# Point mutations in a minibinder against histone acetyltransferase HPA2

The target is histone acetyltransferase HPA2 from Solibacillus, or possibly one domain of it.

Target sequence: MNIRILGYKDAEQYHKVRLHGLLNYPTFFSSSYEHENNYTVPEIEQRLRPQADKFTLGAFKESQLIAIATFKRETNAKLNHKGFLVGMYVMPEEREKGVARALVEELLRLLRENEGLEQLHLTVESTNERAIALYESLGFKQYALERHALKVDGNYYDEVWMVKEL

Starting sequence of the 90-residue minibinder: MKKLKFPTTIFYKVKSNSGKDIYLSLLGYRAGKNIATHVAVSKKGKLDSDKGAWVPTGPIEAYFEFTAKSTEDFLRKVEEVVEKAKKEVQ

Computed backbone of the complex, before any changes:
């Protein structure tokens, strides 16, 4: 398994993996399949444009992209000590094989050299006990519960907010 | 002298060989002992006051990747890719 930052030539595989998640696991995302299915290839390439304050990691099984996670740093001077992990998704057939852990560990390694970054934040559905346990094992701590964070097909889902001090 | 830290983003606004403005975004990051680099080139850019730089916008007209063995090698290859972009993007 190889983990690297995604570039422009990864746009089609990235889009396929992300759309799979949006369609089949909509409560993992604040975005929607319907919205993103309309993106053109140039738009996907722009979203992937890798920068030190924003990039997407991909995990590859040989040449196949099987998991993604995105880092975004706050850009405002009062806030740029903070960043976010968003869009974590592992293809269902690759789950429970340490892929999510490996992605987060690689992200944390890359961020160790990111000067001035002090906090990494994320949200996760409050009932996703496996994900919460994973993040806790990596040093994230729960600090808030957001009631009705998502409304999907008339159902509400709560999210926990978690933070790791860097 | 301040040591370059990775990951890093470098932005350029330069004139192409045909005299047009082109805008580059380069991301360098450590991949094992090496520095992996992604480079995107656009014909449009926008001044981003928070970054103090012209950030590429619009379609990607060219992109490049390279691997560098050290910070010095990285900086030399950045110069090379900027010149390549100025030649390739009309």
């Amino acid at each position: 398994m190889n983990i690297r930052i995604l570039g422009y030539k990864d746009a089609e595989q990235y889009h396929k993996v992300r759309l799979h998640g949006l369609l089949n696991y909509p409560t993992f995302f604040s975005s929607s399949y319907e919205h993103e299915n309309n993106y053109t290839v140039p738009e996907i390439e722009q979203r992937l444009r890798p920068q030190a304050d924003k990039f997407t990691l991909g995990a590859f099984k040989e040449s196949q992209l099987i998991a993604i996670a995105t880092f975004k740093r706050e850009t405002n001077a009062k806030l740029n000590h903070k960043g976010f992990l968003v869009g974590m998704y592992v293809m269902p057939e690759e789950r429970e094989k340490g892929v999510a852990r490996a992605l987060v560990e690689e992200l944390l390694r890359l961020l160790r050299e990111n000067e001035g970054l002090e906090q990494l934040h994320l949200t996760v559905e409050s009932t996703n006990e496996r994900a919460i346990a994973l993040y806790e094992s990596l040093g994230f701590k729960q600090y808030a519960l957001e009631r009705h964070a998502l409304k999907v097909d008339g159902n509400y889902y709560d999210e926990v907010w978690m933070v790791k001090e860097l | 002298m301040k040591k370059l830290k990775f990951p890093t983003t470098i932005f350029y606004k330069v004139k192409s060989n045909s005299g047009k403005d082109i805008y580059l975004s380069l991301l360098g990051y450590r991949a094992g002992k090496n520095i992996a680099t992604h480079v995107a080139v656009s014909k449009k850019g926008k001044l981003d006051s928070d970054k103090g730089a012209w950030v590429p916008t619009g379609p990607i007209e060219a992109y490049f990747e390279f691997t560098a063995k050290s910070t010095e090698d990285f900086l030399r290859k950045v110069e090379e890719v900027v010149e390549k972009a100025k030649k390739e993007v009309q």

The site includes the target's loop from Arg49 to Asp53, the stretch from Arg4 to Lys9, a loop around Thr75, and the helix and loop bearing Leu110 and Glu113. All structures and binding changes here are computational predictions, not experimental observations. Each candidate adds one mutation to the baseline, the best design so far, and is compared with it.

## Proline 56 to tryptophan

Binder Pro56, in the fifth strand, rests against target Arg49. Binding with tryptophan here is predicted to worsen, and the starting design remains the baseline. The candidate cannot be placed reliably on the target, so its contacts are unknown. The position may depend on proline's compact, rigid ring.

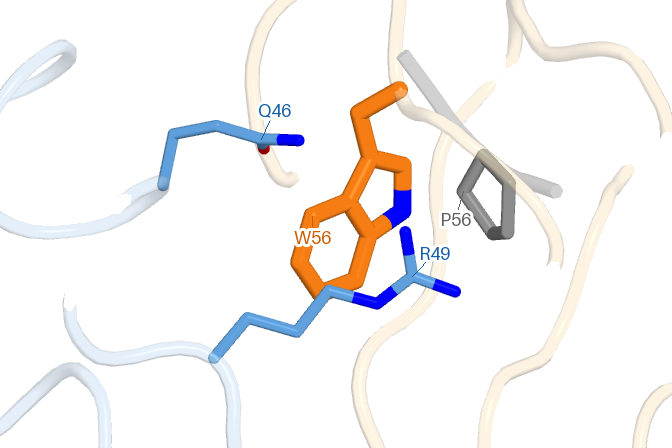
Proline 56 to tryptophan beside target Gln46 and Arg49, with the old side chain gray, the new one orange and target residues blue. The close-ups each come from a single predicted structure, whose polar contacts are dashed; the description keeps to bonds found in a majority of the models.

## Phenylalanine 6 to tyrosine

Binder Phe6 sits in a loop and grazes target Leu110 and Glu113. Predicted binding improves after its mutation to tyrosine, and this candidate becomes the baseline. Tyr6 makes a backbone hydrogen bond to Glu113, so the added hydroxyl may help indirectly by shifting the loop.

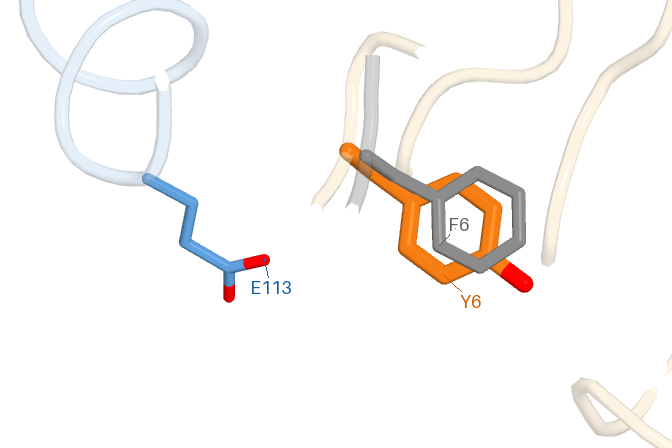
Phenylalanine 6 to tyrosine, with target Glu113.

## Proline 59 to isoleucine

Binder Pro59, a loop residue, lightly contacts target Gln46 and Arg49. The isoleucine candidate is expected to bind about as well as the baseline and is not kept. Ile59 only brushes target Pro42 and Gln46, probably burying too little hydrophobic surface to matter.

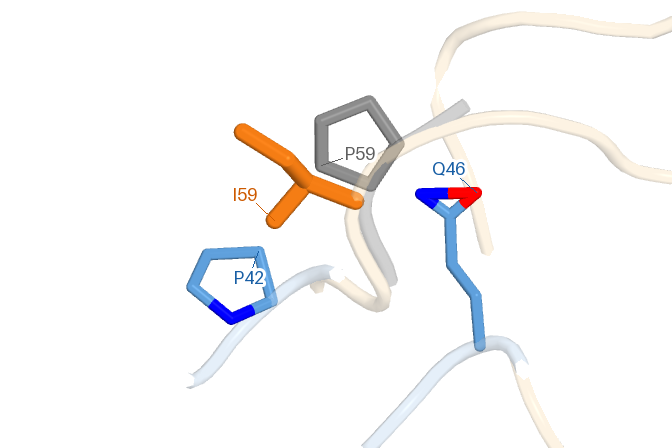
Proline 59 to isoleucine, with target Pro42 and Gln46.

## Threonine 57 to valine

In the same binder loop, Thr57 just reaches target Arg49. Valine is predicted to make little difference to binding, so threonine stays. The marginal contact persists with a methyl in place of the hydroxyl, suggesting that the hydroxyl contributes little.

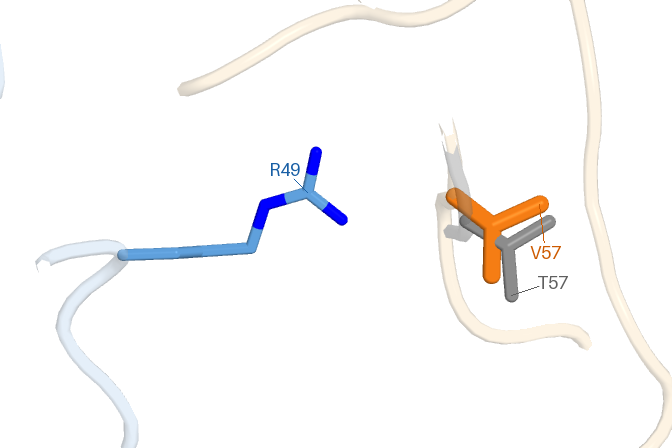
Threonine 57 to valine, with target Arg49.

## Aspartate 50 to asparagine

Binder Asp50, a loop residue that skims target Thr75, is altered to asparagine. The modelled grip on the target tightens, and the mutation is carried forward. Asn50 makes only faint contact with target Thr75 and Asn76, which hardly explains the gain. Removing a negative charge may ease repulsion from target Asp53, the partner of neighboring binder Lys51.

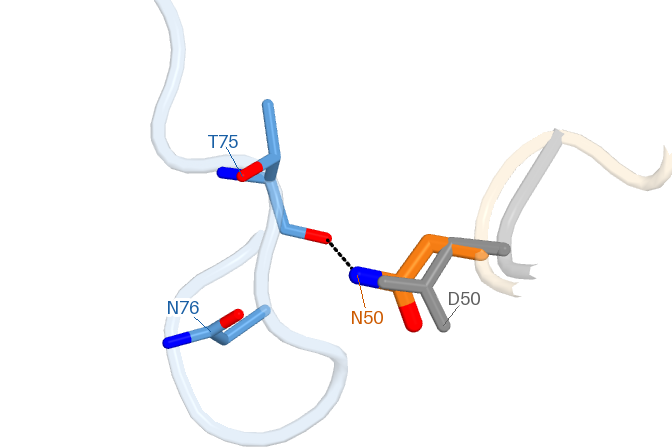
Aspartate 50 to asparagine, with target Thr75 and Asn76.

## Proline 59 to glutamate

Glutamate replaces binder Pro59, which lies at the edge of target Gln46 and Arg49. The computed complex seems more loosely bound, and proline is retained. Glu59 grazes target Pro42, Gln46 and Arg49 without forming a salt bridge. Since isoleucine is tolerated, the cost more likely comes from an unpaired charge than from losing the ring.

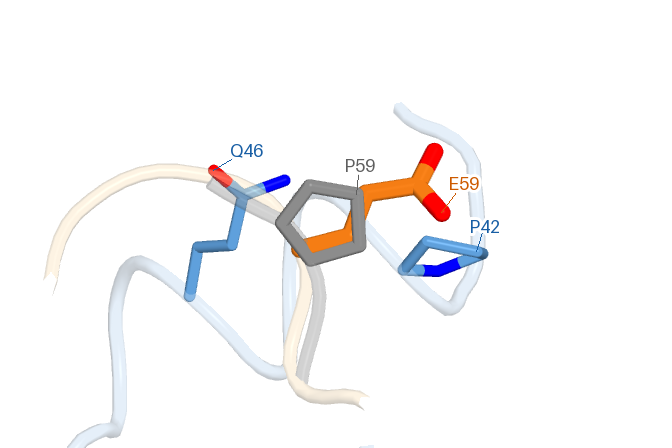
Proline 59 to glutamate, with target Pro42 and Gln46.

## Lysine 51 to leucine

Binder Lys51 reaches from a loop to form a salt bridge with target Asp53. Binding with leucine is predicted to worsen sharply, so the baseline stands. Leu51 finds no lasting contact, and binder Arg30, His38 and Ala40 lose their packing against target Glu113, Ile5 and Arg49, respectively. The charge pair may therefore help position the wider interface.

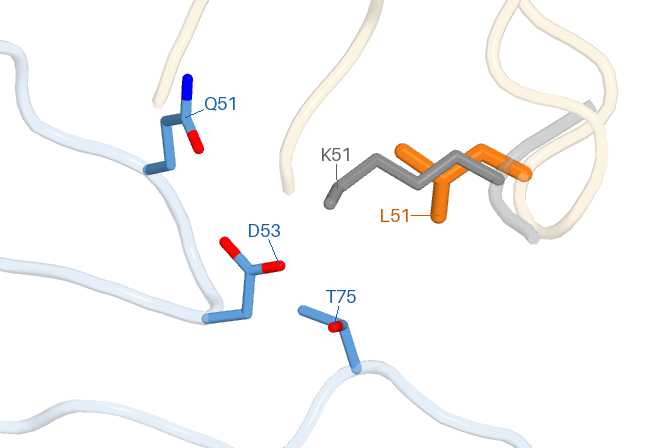
Lysine 51 to leucine, with target Gln51, Asp53 and Thr75.

## Phenylalanine 11 to tyrosine

Binder Phe11, in the first strand, lies against target Gln51. After mutation to tyrosine, computed binding improves, and Tyr11 joins Tyr6 and Asn50 in the baseline. It hydrogen-bonds to Gln51, plausibly because the hydroxyl offers the glutamine a polar partner while the ring keeps its place.

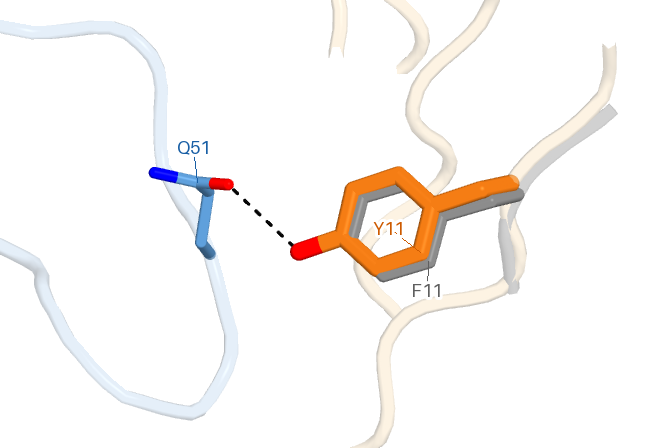
Phenylalanine 11 to tyrosine, with target Gln51.

## Lysine 5 to arginine

Binder Lys5, in a loop, lies along target Glu115 and forms a salt bridge with it. Arginine is expected to leave the binder about equally able to bind and is not adopted. Arg5 contacts target Glu113 and Glu115 without the salt bridge, while binder Tyr63 loses its hydrogen bond to the backbone of target Tyr8. Broader packing may offset these losses.

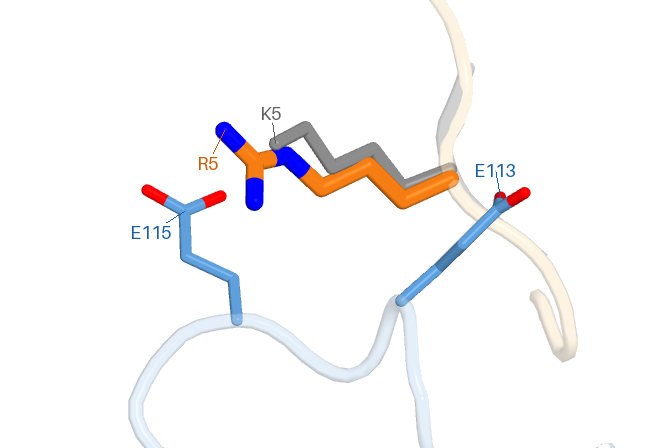
Lysine 5 to arginine, with target Glu113 and Glu115.

## Proline 7 to isoleucine

Binder Pro7, in the same loop, sits against target Ala52. Isoleucine is predicted to impair binding severely and is discarded. Ile7 touches target Ala52, Phe55 and Leu110, and binder Tyr6 now meets target Leu110 and Arg112. However, the hydrogen bonds from binder Tyr6 and Tyr11 to the target disappear, as does the packing of binder Arg30 on target Glu113. Proline probably holds the loop in a shape that supports these contacts, which extra hydrophobic packing does not replace.

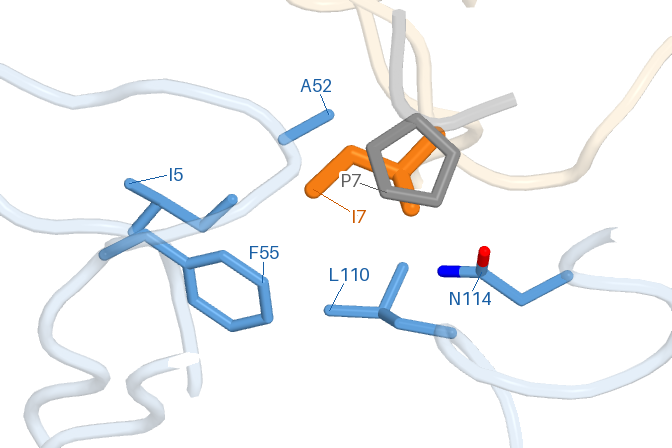
Proline 7 to isoleucine, with target Ile5, Ala52, Phe55, Leu110 and Asn114.

## Threonine 9 to phenylalanine

Binder Thr9, which hydrogen-bonds from the first strand to the backbone of target Ala52, is changed to phenylalanine. The predicted grip loosens greatly, and threonine stays. No dependable bound arrangement emerges. The phenyl ring cannot replace the hydroxyl's hydrogen bond and is probably too large to sit so near the target backbone.

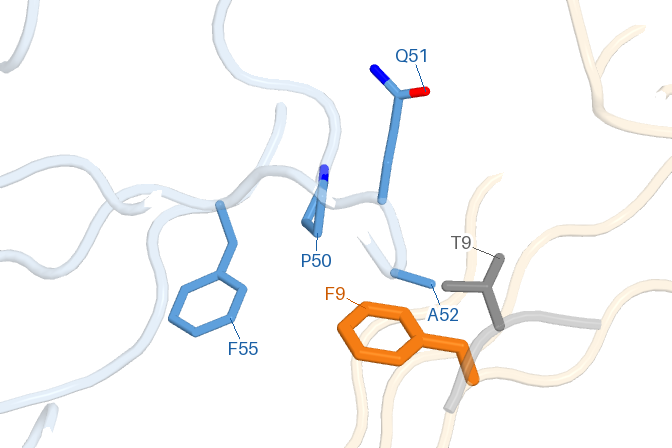
Threonine 9 to phenylalanine, with target Pro50, Gln51, Ala52 and Phe55.

## Threonine 9 to tyrosine

This candidate puts tyrosine in place of binder Thr9, the partner of the target Ala52 backbone. The modelled complex seems far more loosely bound, leaving the baseline unchanged. Its geometry is again uncertain. Both aromatic residues fare badly, suggesting that a hydroxyl is useful here only on a short side chain.

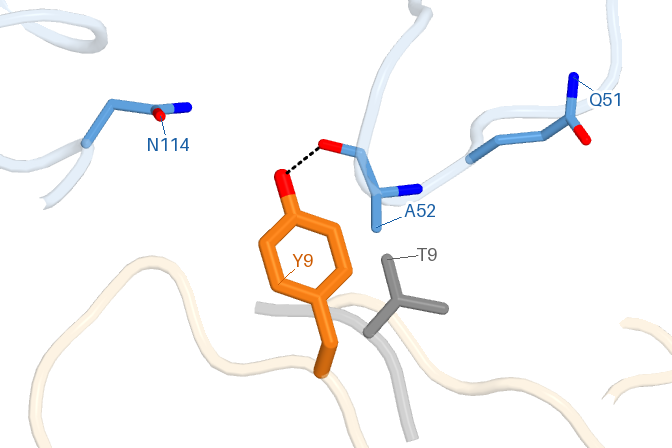
Threonine 9 to tyrosine, with target Gln51, Ala52 and Asn114.

## Tyrosine 11 to arginine

Binder Tyr11 hydrogen-bonds to target Gln51 from the first strand. Predicted binding with arginine worsens, and tyrosine is kept. Arg11 also bonds to Gln51, and binder Gly58 gains a backbone hydrogen bond to target Gln46. Yet binder Lys5, Arg30 and Ala40 lose packing against target Glu115, Glu113 and Arg49, respectively. A rigid, neutral ring may deliver the bond with less disturbance than a flexible, charged chain.

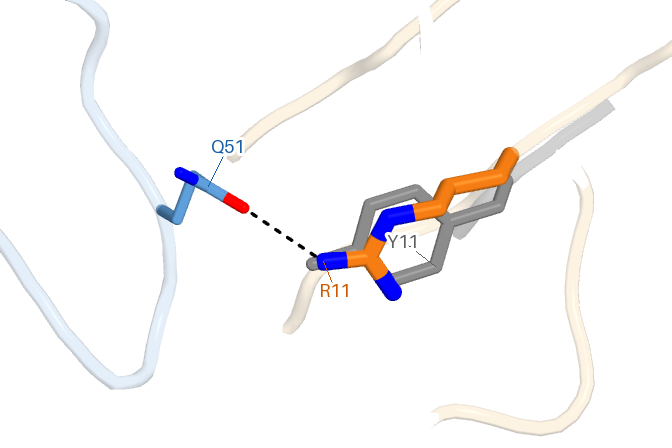
Tyrosine 11 to arginine, with target Gln51.

## Leucine 47 to tyrosine

Binder Leu47, in the fourth strand, has no persistent contact with the target. Computed binding remains comparable after mutation to tyrosine, which is not carried forward. Tyr47 does not engage the target either, which probably explains the indifference, although binder Lys5 stops packing against target Glu115.

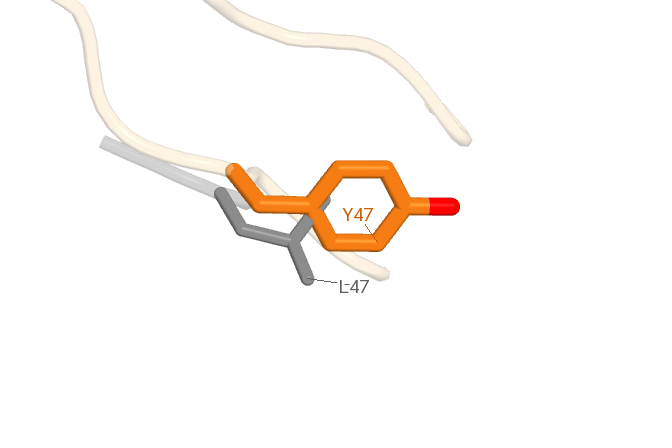
Leucine 47 to tyrosine, with no target residue near enough to draw.

## Proline 56 to glutamine

In the current baseline, binder Pro56 makes a backbone hydrogen bond to target Arg49. The glutamine candidate is expected to be less able to bind and is set aside. Gln56 both hydrogen-bonds to Arg49 and lies against it, so the contacts do not explain the loss. Together with the tryptophan result, this suggests that proline's restraint of the backbone matters.

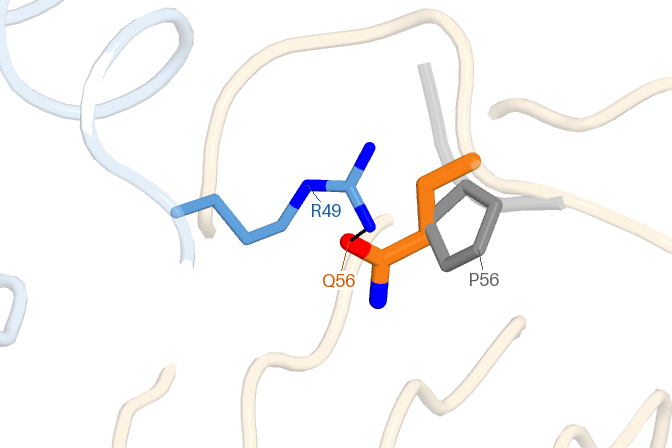
Proline 56 to glutamine, with target Arg49.

## Leucine 27 to tryptophan

Binder Leu27, in the second strand, nestles among target Ile5, Pro50, Gln51 and Ala52. Tryptophan is predicted to impair binding greatly, so leucine remains. The candidate has no reliable placement on the target. The indole likely overfills a space that suits leucine.

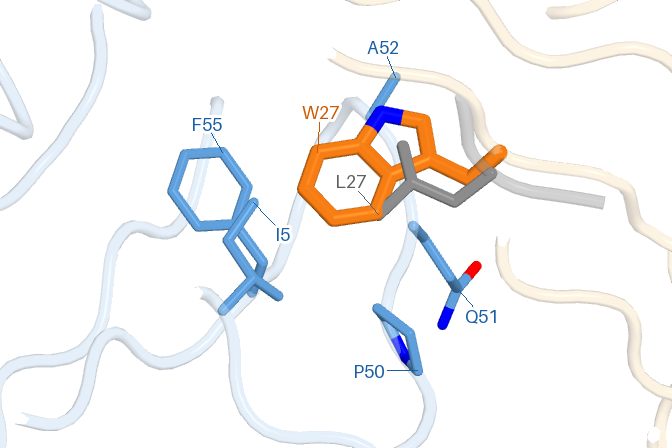
Leucine 27 to tryptophan, with target Ile5, Pro50, Gln51, Ala52 and Phe55.

## Leucine 26 to alanine

Binder Leu26, a second-strand residue without consistent target contact, is shortened to alanine. The computed grip tightens, and this candidate becomes the baseline. Ala26 also stays out of the interface, but binder Ile60 now packs against target Arg49. Binder Tyr63 gains contact with target Pro50 while losing its hydrogen bond to the backbone of target Tyr8. The smaller side chain may let the binder's sheet settle differently on the target.

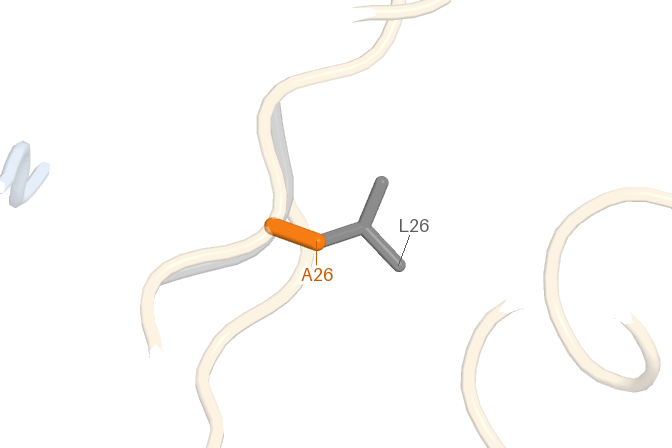
Leucine 26 to alanine, with no target residue near enough to draw.

## The resulting design

The best design overall combines phenylalanine 6 to tyrosine, phenylalanine 11 to tyrosine, leucine 26 to alanine and aspartate 50 to asparagine. It is predicted to bind far better than the starting design.

Final sequence: MKKLKYPTTIYYKVKSNSGKDIYLSALGYRAGKNIATHVAVSKKGKLDSNKGAWVPTGPIEAYFEFTAKSTEDFLRKVEEVVEKAKKEVQ

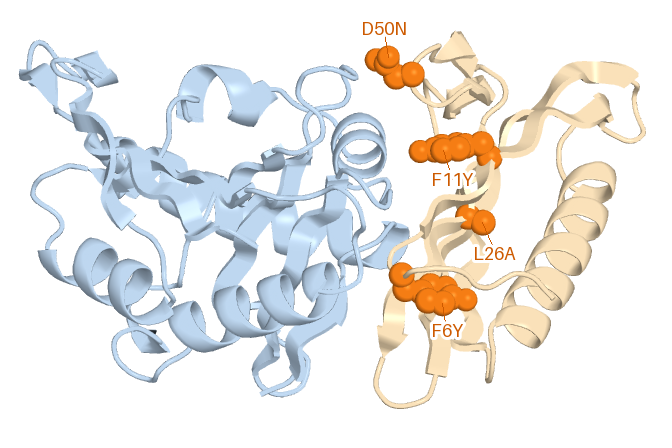
The whole final complex, with the target pale blue, the binder pale orange and side chains that differ from the start as orange spheres.

## What the target wants from a binder

The predictions favor a close fit around the target loop from Arg49 to Asp53. On the binder, this means a short hydrogen-bonding side chain at position 9, a medium aliphatic one at 27, tyrosine at 11 for target Gln51, and a positive charge at 51 for target Asp53. They also favor proline at binder positions 7 and 56, tyrosine at 6, a small residue at 26, and a neutral amide at 50, which in the final model hydrogen-bonds to the backbone of target Thr75.

Other modelled contacts are untested by mutation. Binder Tyr29 bonds to the backbone of target Ile5, binder Arg30 pairs with target Glu113, binder Ser42 bonds to target Arg49, and binder Ile60 and Tyr63 cover target Tyr8.

The mutations tried at binder positions 5, 47 and 57 change little. The predictions argue against bulky aromatics at 9 and 27, arginine at 11, glutamate at 59, replacing the prolines at 7 and 56, and trading the salt bridge at 51 for a hydrophobic side chain.